# Mutating a minibinder against the sulfurtransferase TusA

The target, TusA from Alphaproteobacteria: MINKIHELDLLGLKCPLPVLRANKKLKEFNKNEVVHILVNDPAAPEDFKTFCETKKYKLISTKKNADHTIITIKT

The starting binder, 75 residues long: QDFDLYYIMYKMLQRRMREQGLTLEEAKREFEEAFEEDMRQARETGDEDMAEEARLAKDFMRDIVEENLKRNRLN

A model of the two together, with the target as the first chain:
Amino acid sequence: MINKIHELDLLGLKCPLPVLRANKKLKEFNKNEVVHILVNDPAAPEDFKTFCETKKYKLISTKKNADHTIITIKT
Amino acid sequence: QDFDLYYIMYKMLQRRMREQGLTLEEAKREFEEAFEEDMRQARETGDEDMAEEARLAKDFMRDIVEENLKRNRLN
Repeated sequence: MINKIHELDLLGLKCPLPVLRANKKLKEFNKNEVVHILVNDPAAPEDFKTFCETKKYKLISTKKNADHTIITIKT
Repeated sequence: QDFDLYYIMYKMLQRRMREQGLTLEEAKREFEEAFEEDMRQARETGDEDMAEEARLAKDFMRDIVEENLKRNRLN
């Protein structure tokens, strides 16, 4: 079985909502699981950087596309 | 009490103030508007759990701001 990869659709949400939703949802996951977080708020990359530093999640990548950003975190 | 989330929320609030040249009350109002929009969207889809989470997040923001004002007055 492939390791679980989660997707969290937070498109349309503005600061601080993406971080608040992620904080609640990520508590449901086990350690070392990968989560793809979909956002389009320009503030979200920096917000998630602060979030990961404080919660000690690993920020794997931030990939910006034309319409949205995918933030990948390892719990 | 989730002190990590208080810290994260406060940092996001401070960043908004600094980047946008806002007072604390103005930045708080912007975050509250995001919570209110989230509640409206949740009600339109009939997702009562999401609406309750948005309401709690709004109350949480109010508590953060009030606590930080008290700390600044007390040494």

The site on TusA includes a loop from Gly12 to Pro16 and a helix bearing nonpolar Leu17, Val19 and Leu20, then basic Arg21, Lys24 and Lys27. Another helix presents acidic Glu46, Asp47 and Glu53 alongside Thr50, Phe51, Thr54 and Lys55. The binder meets this surface with three helices.

All structures and binding effects here are computed, not measured. Each mutant is made from the best binder so far, called the parent, and compared with it.

## 1. R15F+M50L

Q: Binder Arg15, in helix 1, touches target Glu46, forms a salt bridge with Asp47 and hydrogen-bonds to Thr50. Binder Met50, in helix 3, rests against target Arg21. What does R15F+M50L do?

A: It is predicted to weaken binding. Phe15 keeps only the contact with target Glu46, and Leu50 moves to target Leu13. A phenyl ring cannot replace arginine's polar bonds, which may explain the loss.

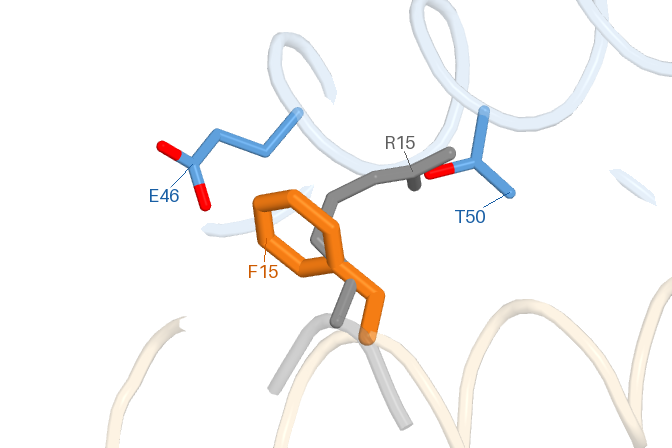
R15F near target Glu46 and Thr50, with the old side chain overlaid in gray, the new one in orange and target residues in blue. Throughout, dashed lines are the polar contacts of just the one model drawn; the text goes by what most predictions agree on, which may be fewer bonds.

## 2. R15K+E53D

Q: Binder Arg15 bonds to target Asp47 and Thr50, while binder Glu53, in helix 3, pairs with target Lys24. How does the charge-preserving R15K+E53D fare?

A: Predicted affinity is lower. Lys15 pairs with target Glu46 instead, Asp53 pairs with target Arg21 and Lys24, and binder Asp38 loses its bridge to Arg21. Side-chain reach and shape seem to matter as well as charge.

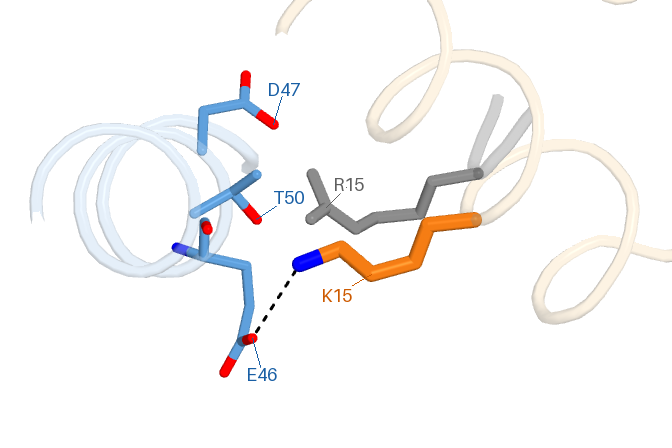
R15K beside target Glu46, Asp47 and Thr50.

## 3. Y7R+M9F

Q: In binder helix 1, Tyr7 lies against target Thr54, and Met9 against target Pro16 and Leu20. What follows from Y7R+M9F?

A: The pair is predicted to be beneficial, and this mutant becomes the parent. Arg7 makes no lasting contact, while Phe9 covers target Pro16, Val19 and Leu20. The ring plausibly fills this nonpolar patch better, though neither mutation is tested alone.

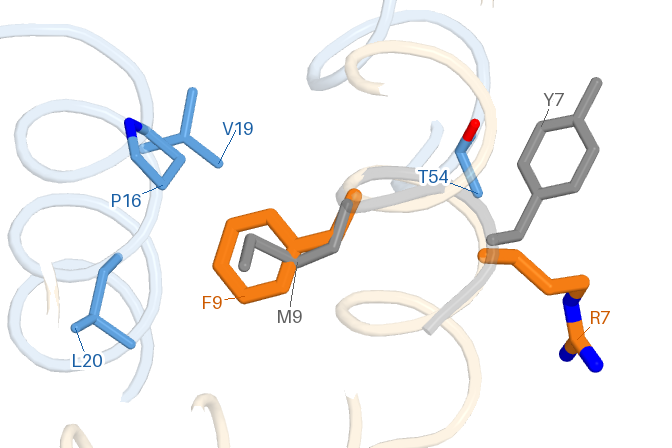
M9F and Y7R with target Pro16, Val19, Leu20 and Thr54.

## 4. D4N+A34R

Q: Binder Asp4, in helix 1, touches target Thr54 and Lys55; binder Ala34, in helix 2, touches target Leu17. What is expected of D4N+A34R?

A: It is predicted to be harmful. Asn4 only grazes its neighbours. Arg34 reaches target Lys14 and the Cys15 backbone, but binder Phe9 and Phe35 lose nonpolar contacts, which may outweigh that gain.

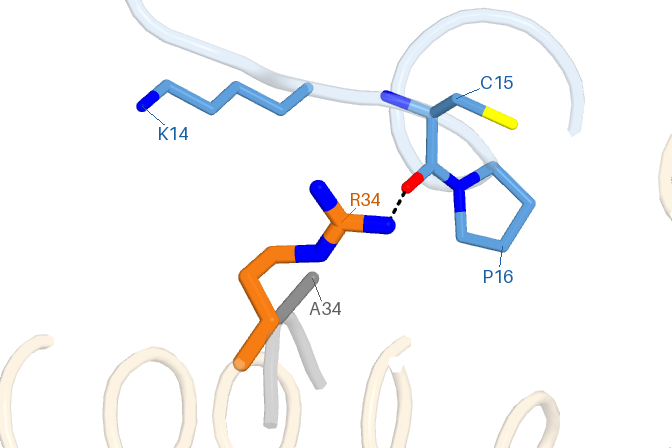
A34R overlaid near target Lys14, Cys15 and Pro16.

## 5. K11R+R15F+E53D

Q: Binder Lys11, in helix 1, contacts target Thr50; binder Arg15 engages target Glu46 and Asp47; binder Glu53 touches target Lys24. How does K11R+R15F+E53D compare?

A: Predicted affinity is much lower. The binder shifts, with Arg11 hydrogen-bonding to target Thr54 and Asp53 pairing with target Arg21 and Lys24. Phe15 again forfeits the salt bridge to target Asp47, a likely contributor.

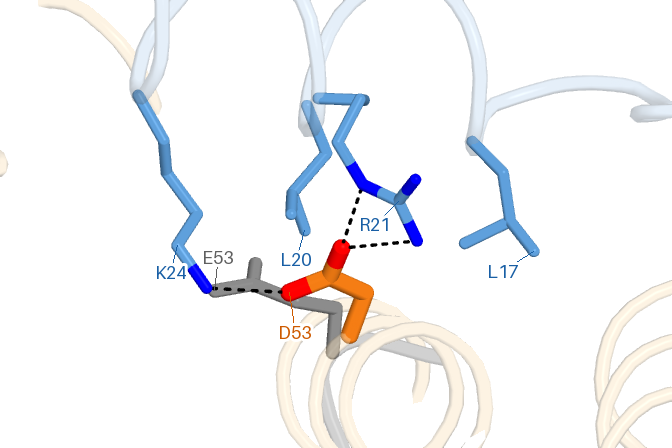
E53D overlaid near target Leu17, Leu20, Arg21 and Lys24.

## 6. K11R+A34G+D38N

Q: Binder Lys11 touches target Thr50. In binder helix 2, Ala34 and Asp38 meet target Leu17, and Asp38 pairs with target Arg21. What does K11R+A34G+D38N do?

A: It is predicted to be neutral, and the parent stays. In a shifted pose, Arg11 hydrogen-bonds to target Thr54 and Asn38 to the backbone of target Lys14, while Gly34 makes little contact. Salt bridges lost from binder Asp2 and Asp38 may offset the gains.

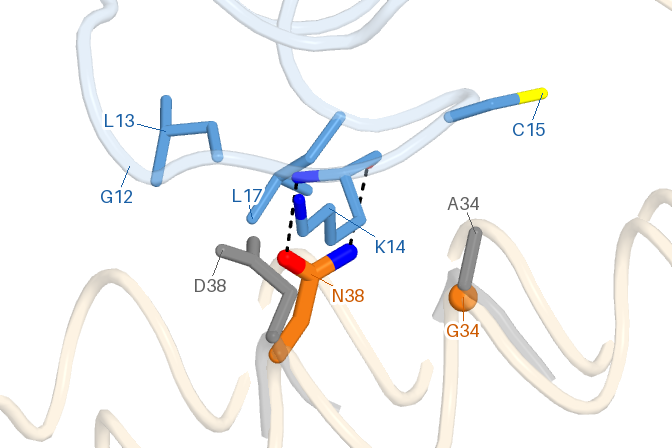
D38N and A34G overlaid near target Gly12 to Cys15 and Leu17.

## 7. I8L+K11I+A34M

Q: Binder Ile8, in helix 1, sits against target Phe51, Thr54 and Lys55. Binder Lys11 and Ala34 touch target Thr50 and Leu17, respectively. What comes of I8L+K11I+A34M?

A: It is predicted to weaken binding greatly. The complex cannot be modelled reliably, so contacts offer no explanation and no single mutation can be blamed.

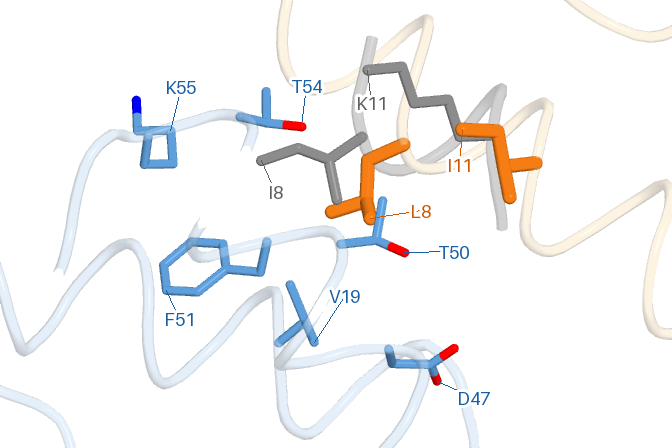
I8L and K11I with target residues including Thr50, Phe51, Thr54 and Lys55.

## 8. F31L+D49N

Q: Binder Phe31, in helix 2, covers target Cys15 and Pro16, while binder Asp49, in helix 3, brushes target Lys24. How does F31L+D49N fare?

A: It is predicted to be strongly deleterious. Leu31 loses hold of the target loop, whereas Asn49 stays as peripheral as before. The smaller leucine probably cannot stand in for an aromatic ring against proline.

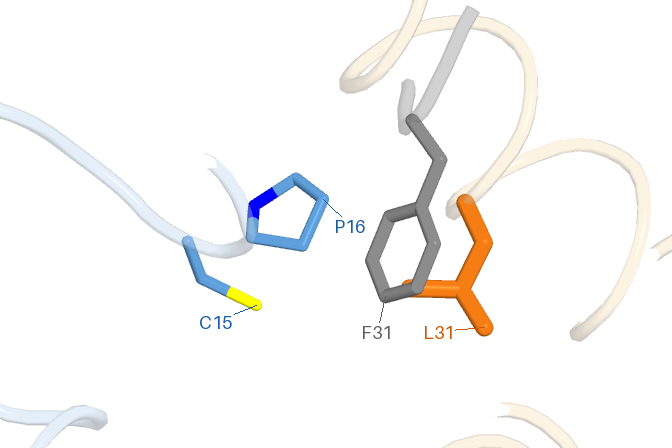
F31L beside target Cys15 and Pro16.

## 9. F31I+F35E+A54M

Q: Binder Phe31 contacts target Cys15 and Pro16, and its helix neighbour Phe35 contacts target Pro16, Leu17 and Leu20. Binder Ala54, in helix 3, skims target Leu20. What about F31I+F35E+A54M?

A: Predicted affinity is far lower. Neither Ile31 nor Glu35 stays in contact, although Met54 reaches target Leu17. Removing the rings and placing a charge beside a nonpolar patch are the likely costs.

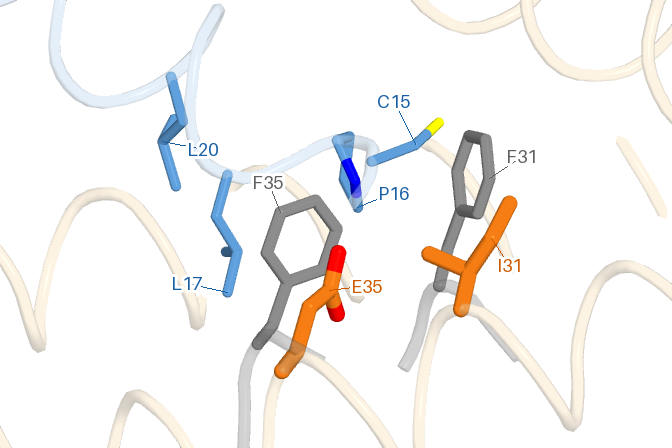
F35E and F31I with target Cys15, Pro16, Leu17 and Leu20.

## 10. D4E+L13F+D38N

Q: Binder Asp4 touches target Thr54 and Lys55, binder Leu13 in helix 1 has no regular partner, and binder Asp38 engages target Leu17 and Arg21. What does D4E+L13F+D38N do?

A: It is predicted to strengthen binding, and all three mutations carry forward. The longer Glu4 forms a salt bridge with target Lys55, Asn38 bonds to the backbone of target Lys14, and Phe13 stays off the interface. The binder repositions, pairing its Arg15 and Arg16 with target Glu53 and Asp47, respectively. D38N also appears in neutral mutant 6, so the gain may depend on the combination.

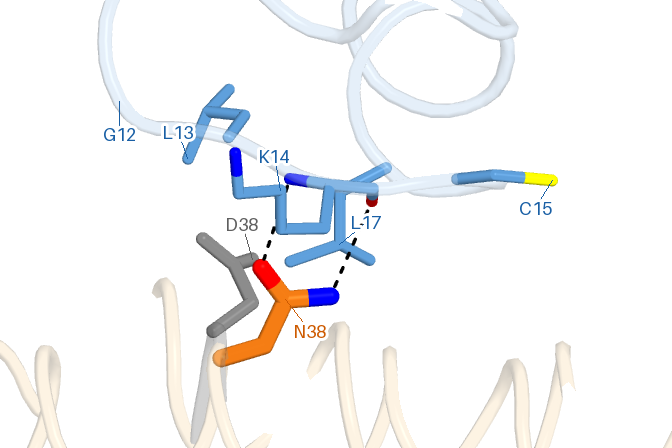
D38N overlaid near target Gly12 to Cys15 and Leu17.

## 11. D2N+D49R

Q: Binder Asp2, in a loop, only just reaches target Lys27, and binder Asp49 now grazes target Arg21. What is expected of D2N+D49R?

A: Predicted affinity is higher, making this the parent. Asn2 has no stable contact, and Arg49 lies against target Arg21 despite their shared positive charge. Arginines can stack their flat ends, which may help here, as may a new salt bridge from binder Glu4 to target Lys27.

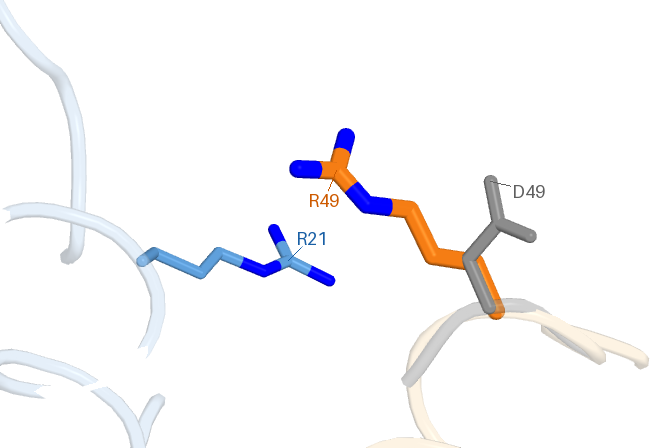
D49R beside target Arg21.

## 12. E4R+N38G

Q: Binder Glu4 pairs with target Lys27 and Lys55. Binder Asn38 bonds to the backbone of target Lys14 and touches target Leu17. How does E4R+N38G compare?

A: It is predicted to be very harmful. Arg4 brings positive charge close to target Lys55, and Gly38 loses the hydrogen bond and most packing. Either could hurt, and glycine may also loosen helix 2.

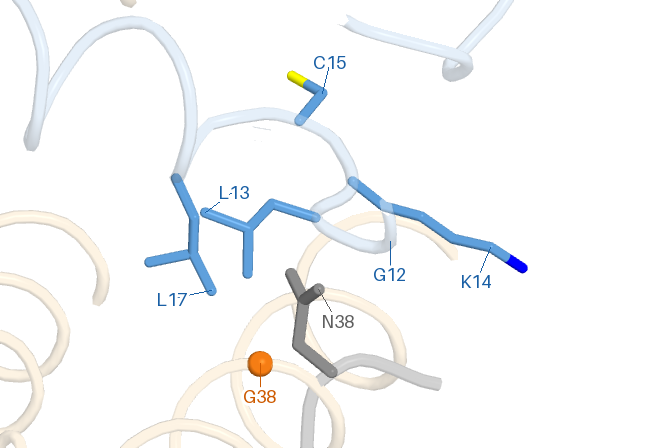
N38G near target Gly12 to Cys15 and Leu17.

## 13. K11R+A54T

Q: Binder Lys11 now only brushes target Thr50 and Thr54, as binder Ala54 does target Leu17. What follows from K11R+A54T?

A: The pair is predicted to be harmless but brings no gain, so the parent stays. Arg11 hydrogen-bonds to target Thr54, while the binder's new Thr54 remains marginal. An exposed hydrogen bond may add little because water competes for it.

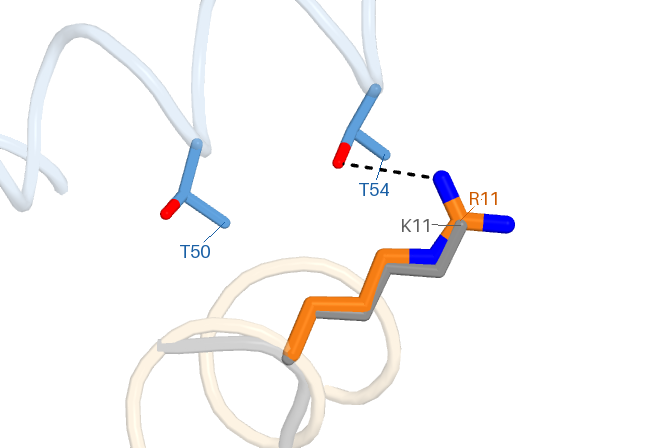
K11R beside target Thr50 and Thr54.

## 14. K11R+E53D

Q: Binder Lys11 skims target Thr50 and Thr54. Binder Glu53 touches target Leu20 and pairs with target Arg21. What does K11R+E53D do?

A: Predicted affinity is about unchanged, and the mutant is set aside. Arg11 again bonds to target Thr54. Asp53 keeps the Leu20 contact and the Arg21 bridge, so the shorter acid seems adequate here.

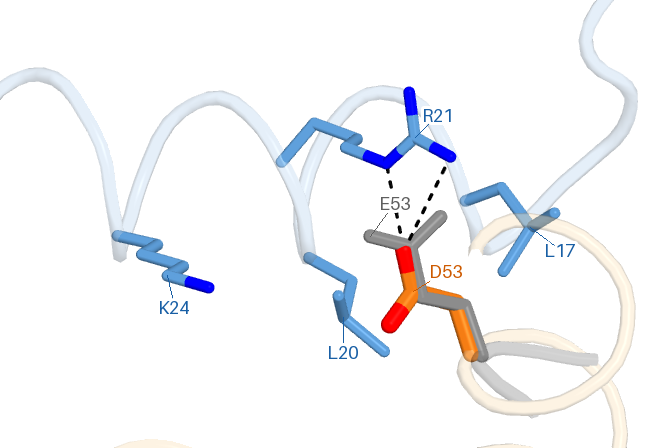
E53D with target Leu17, Leu20, Arg21 and Lys24.

## 15. K11R+M50L+A54T

Q: Binder Met50 now rests on target Leu13 and Leu17. Binder Lys11 grazes target Thr50 and Thr54, and binder Ala54 grazes target Leu17. How does K11R+M50L+A54T fare?

A: It is predicted to be neutral and is not kept. Leu50 retains methionine's partners, suggesting that either nonpolar side chain serves. Arg11 bonds to target Glu53 and Thr54 without evident benefit.

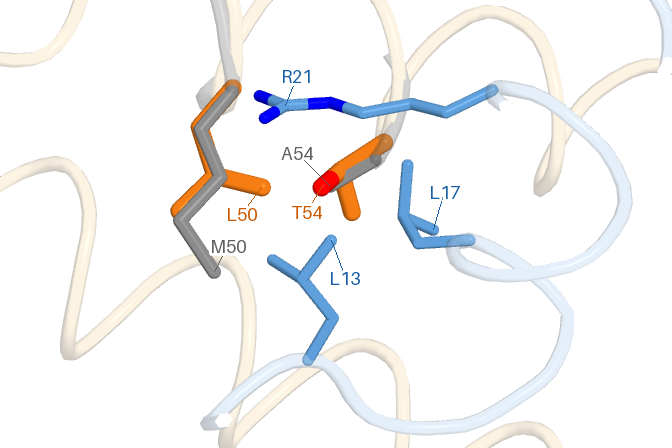
M50L and A54T near target Leu13, Leu17 and Arg21.

## 16. A34G+F35L+E53D

Q: Binder Ala34 touches target Cys15, binder Phe35 now lacks a consistent partner, and binder Glu53 engages target Leu20 and Arg21. What comes of A34G+F35L+E53D?

A: It is predicted to be deleterious. Gly34 scarcely meets the loop, though Leu35 reaches target Pro16 and Asp53 adds target Leu17 and Lys24. Binder Glu4, Arg49 and Met61 lose contacts. Glycine and the smaller leucine may leave helix 2 less well supported.

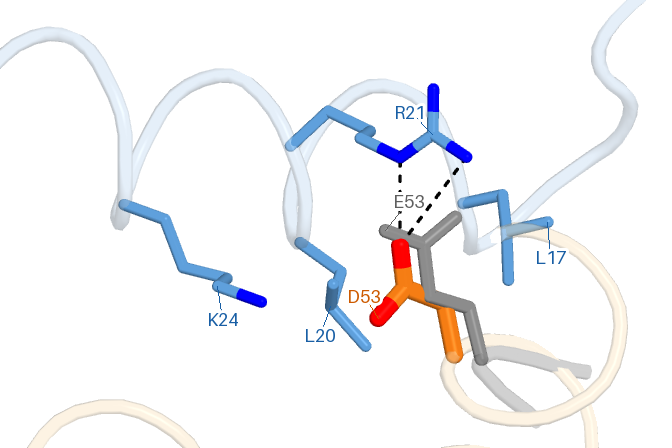
E53D beside target Leu17, Leu20, Arg21 and Lys24.

## 17. I8L+L56F

Q: Binder Ile8 lies against target Phe51, Thr54 and Lys55, while binder Leu56, in helix 3, just reaches target Leu20. What does I8L+L56F do?

A: It is predicted to weaken binding. Leu8 gains target Val19 and Thr50 but leaves Lys55, and Phe56 settles on target Leu20. Binder Glu4 loses its bridge to target Lys27, and binder Phe31 leaves target Pro16, so the new packing may disturb the fit elsewhere.

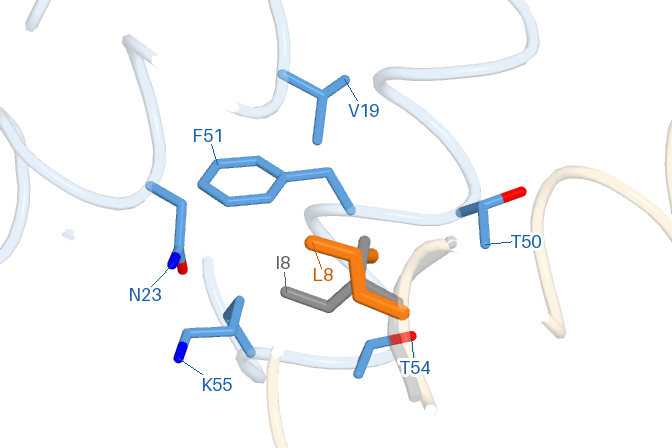
I8L with target Val19, Asn23, Thr50, Phe51, Thr54 and Lys55.

## The resulting binder

The best design is mutant 11, which carries D2N+D4E+Y7R+M9F+L13F+D38N+D49R and has much higher predicted affinity than the start.

Its sequence: QNFELYRIFYKMFQRRMREQGLTLEEAKREFEEAFEENMRQARETGDERMAEEARLAKDFMRDIVEENLKRNRLN

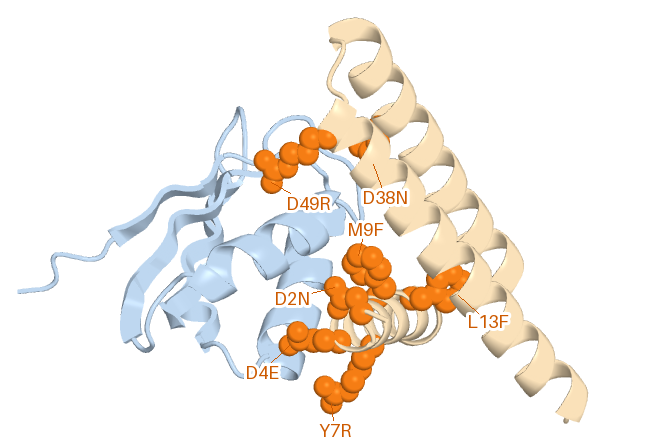
The final complex, with the target in pale blue, the binder in pale orange and side chains that differ from the start as orange spheres.

## What TusA wants from a binder

Because the mutations come in groups, preferences at single positions are inferences. The predictions favor a nonpolar centre: binder Phe9, Met12 and Phe31 around target Pro16, binder Ile8 against target Phe51, and methionine or leucine at binder position 50 against target Leu13 and Leu17.

Around that centre, they favor binder Glu4 between target Lys27 and Lys55, binder Arg15 and Arg16 facing the target's acidic helix, and binder Asn38 bonded to the backbone of target Lys14. Target Arg21 accepts either acid at binder position 53 and a neighbouring arginine at 49.

Mutants are predicted to fare worse when they shrink binder Phe31 or Phe35, replace Arg15, swap Ile8 for leucine, remove the acid at position 4 or put a bulky residue at 34. Extra polar bonds from binder position 11 bring no predicted gain.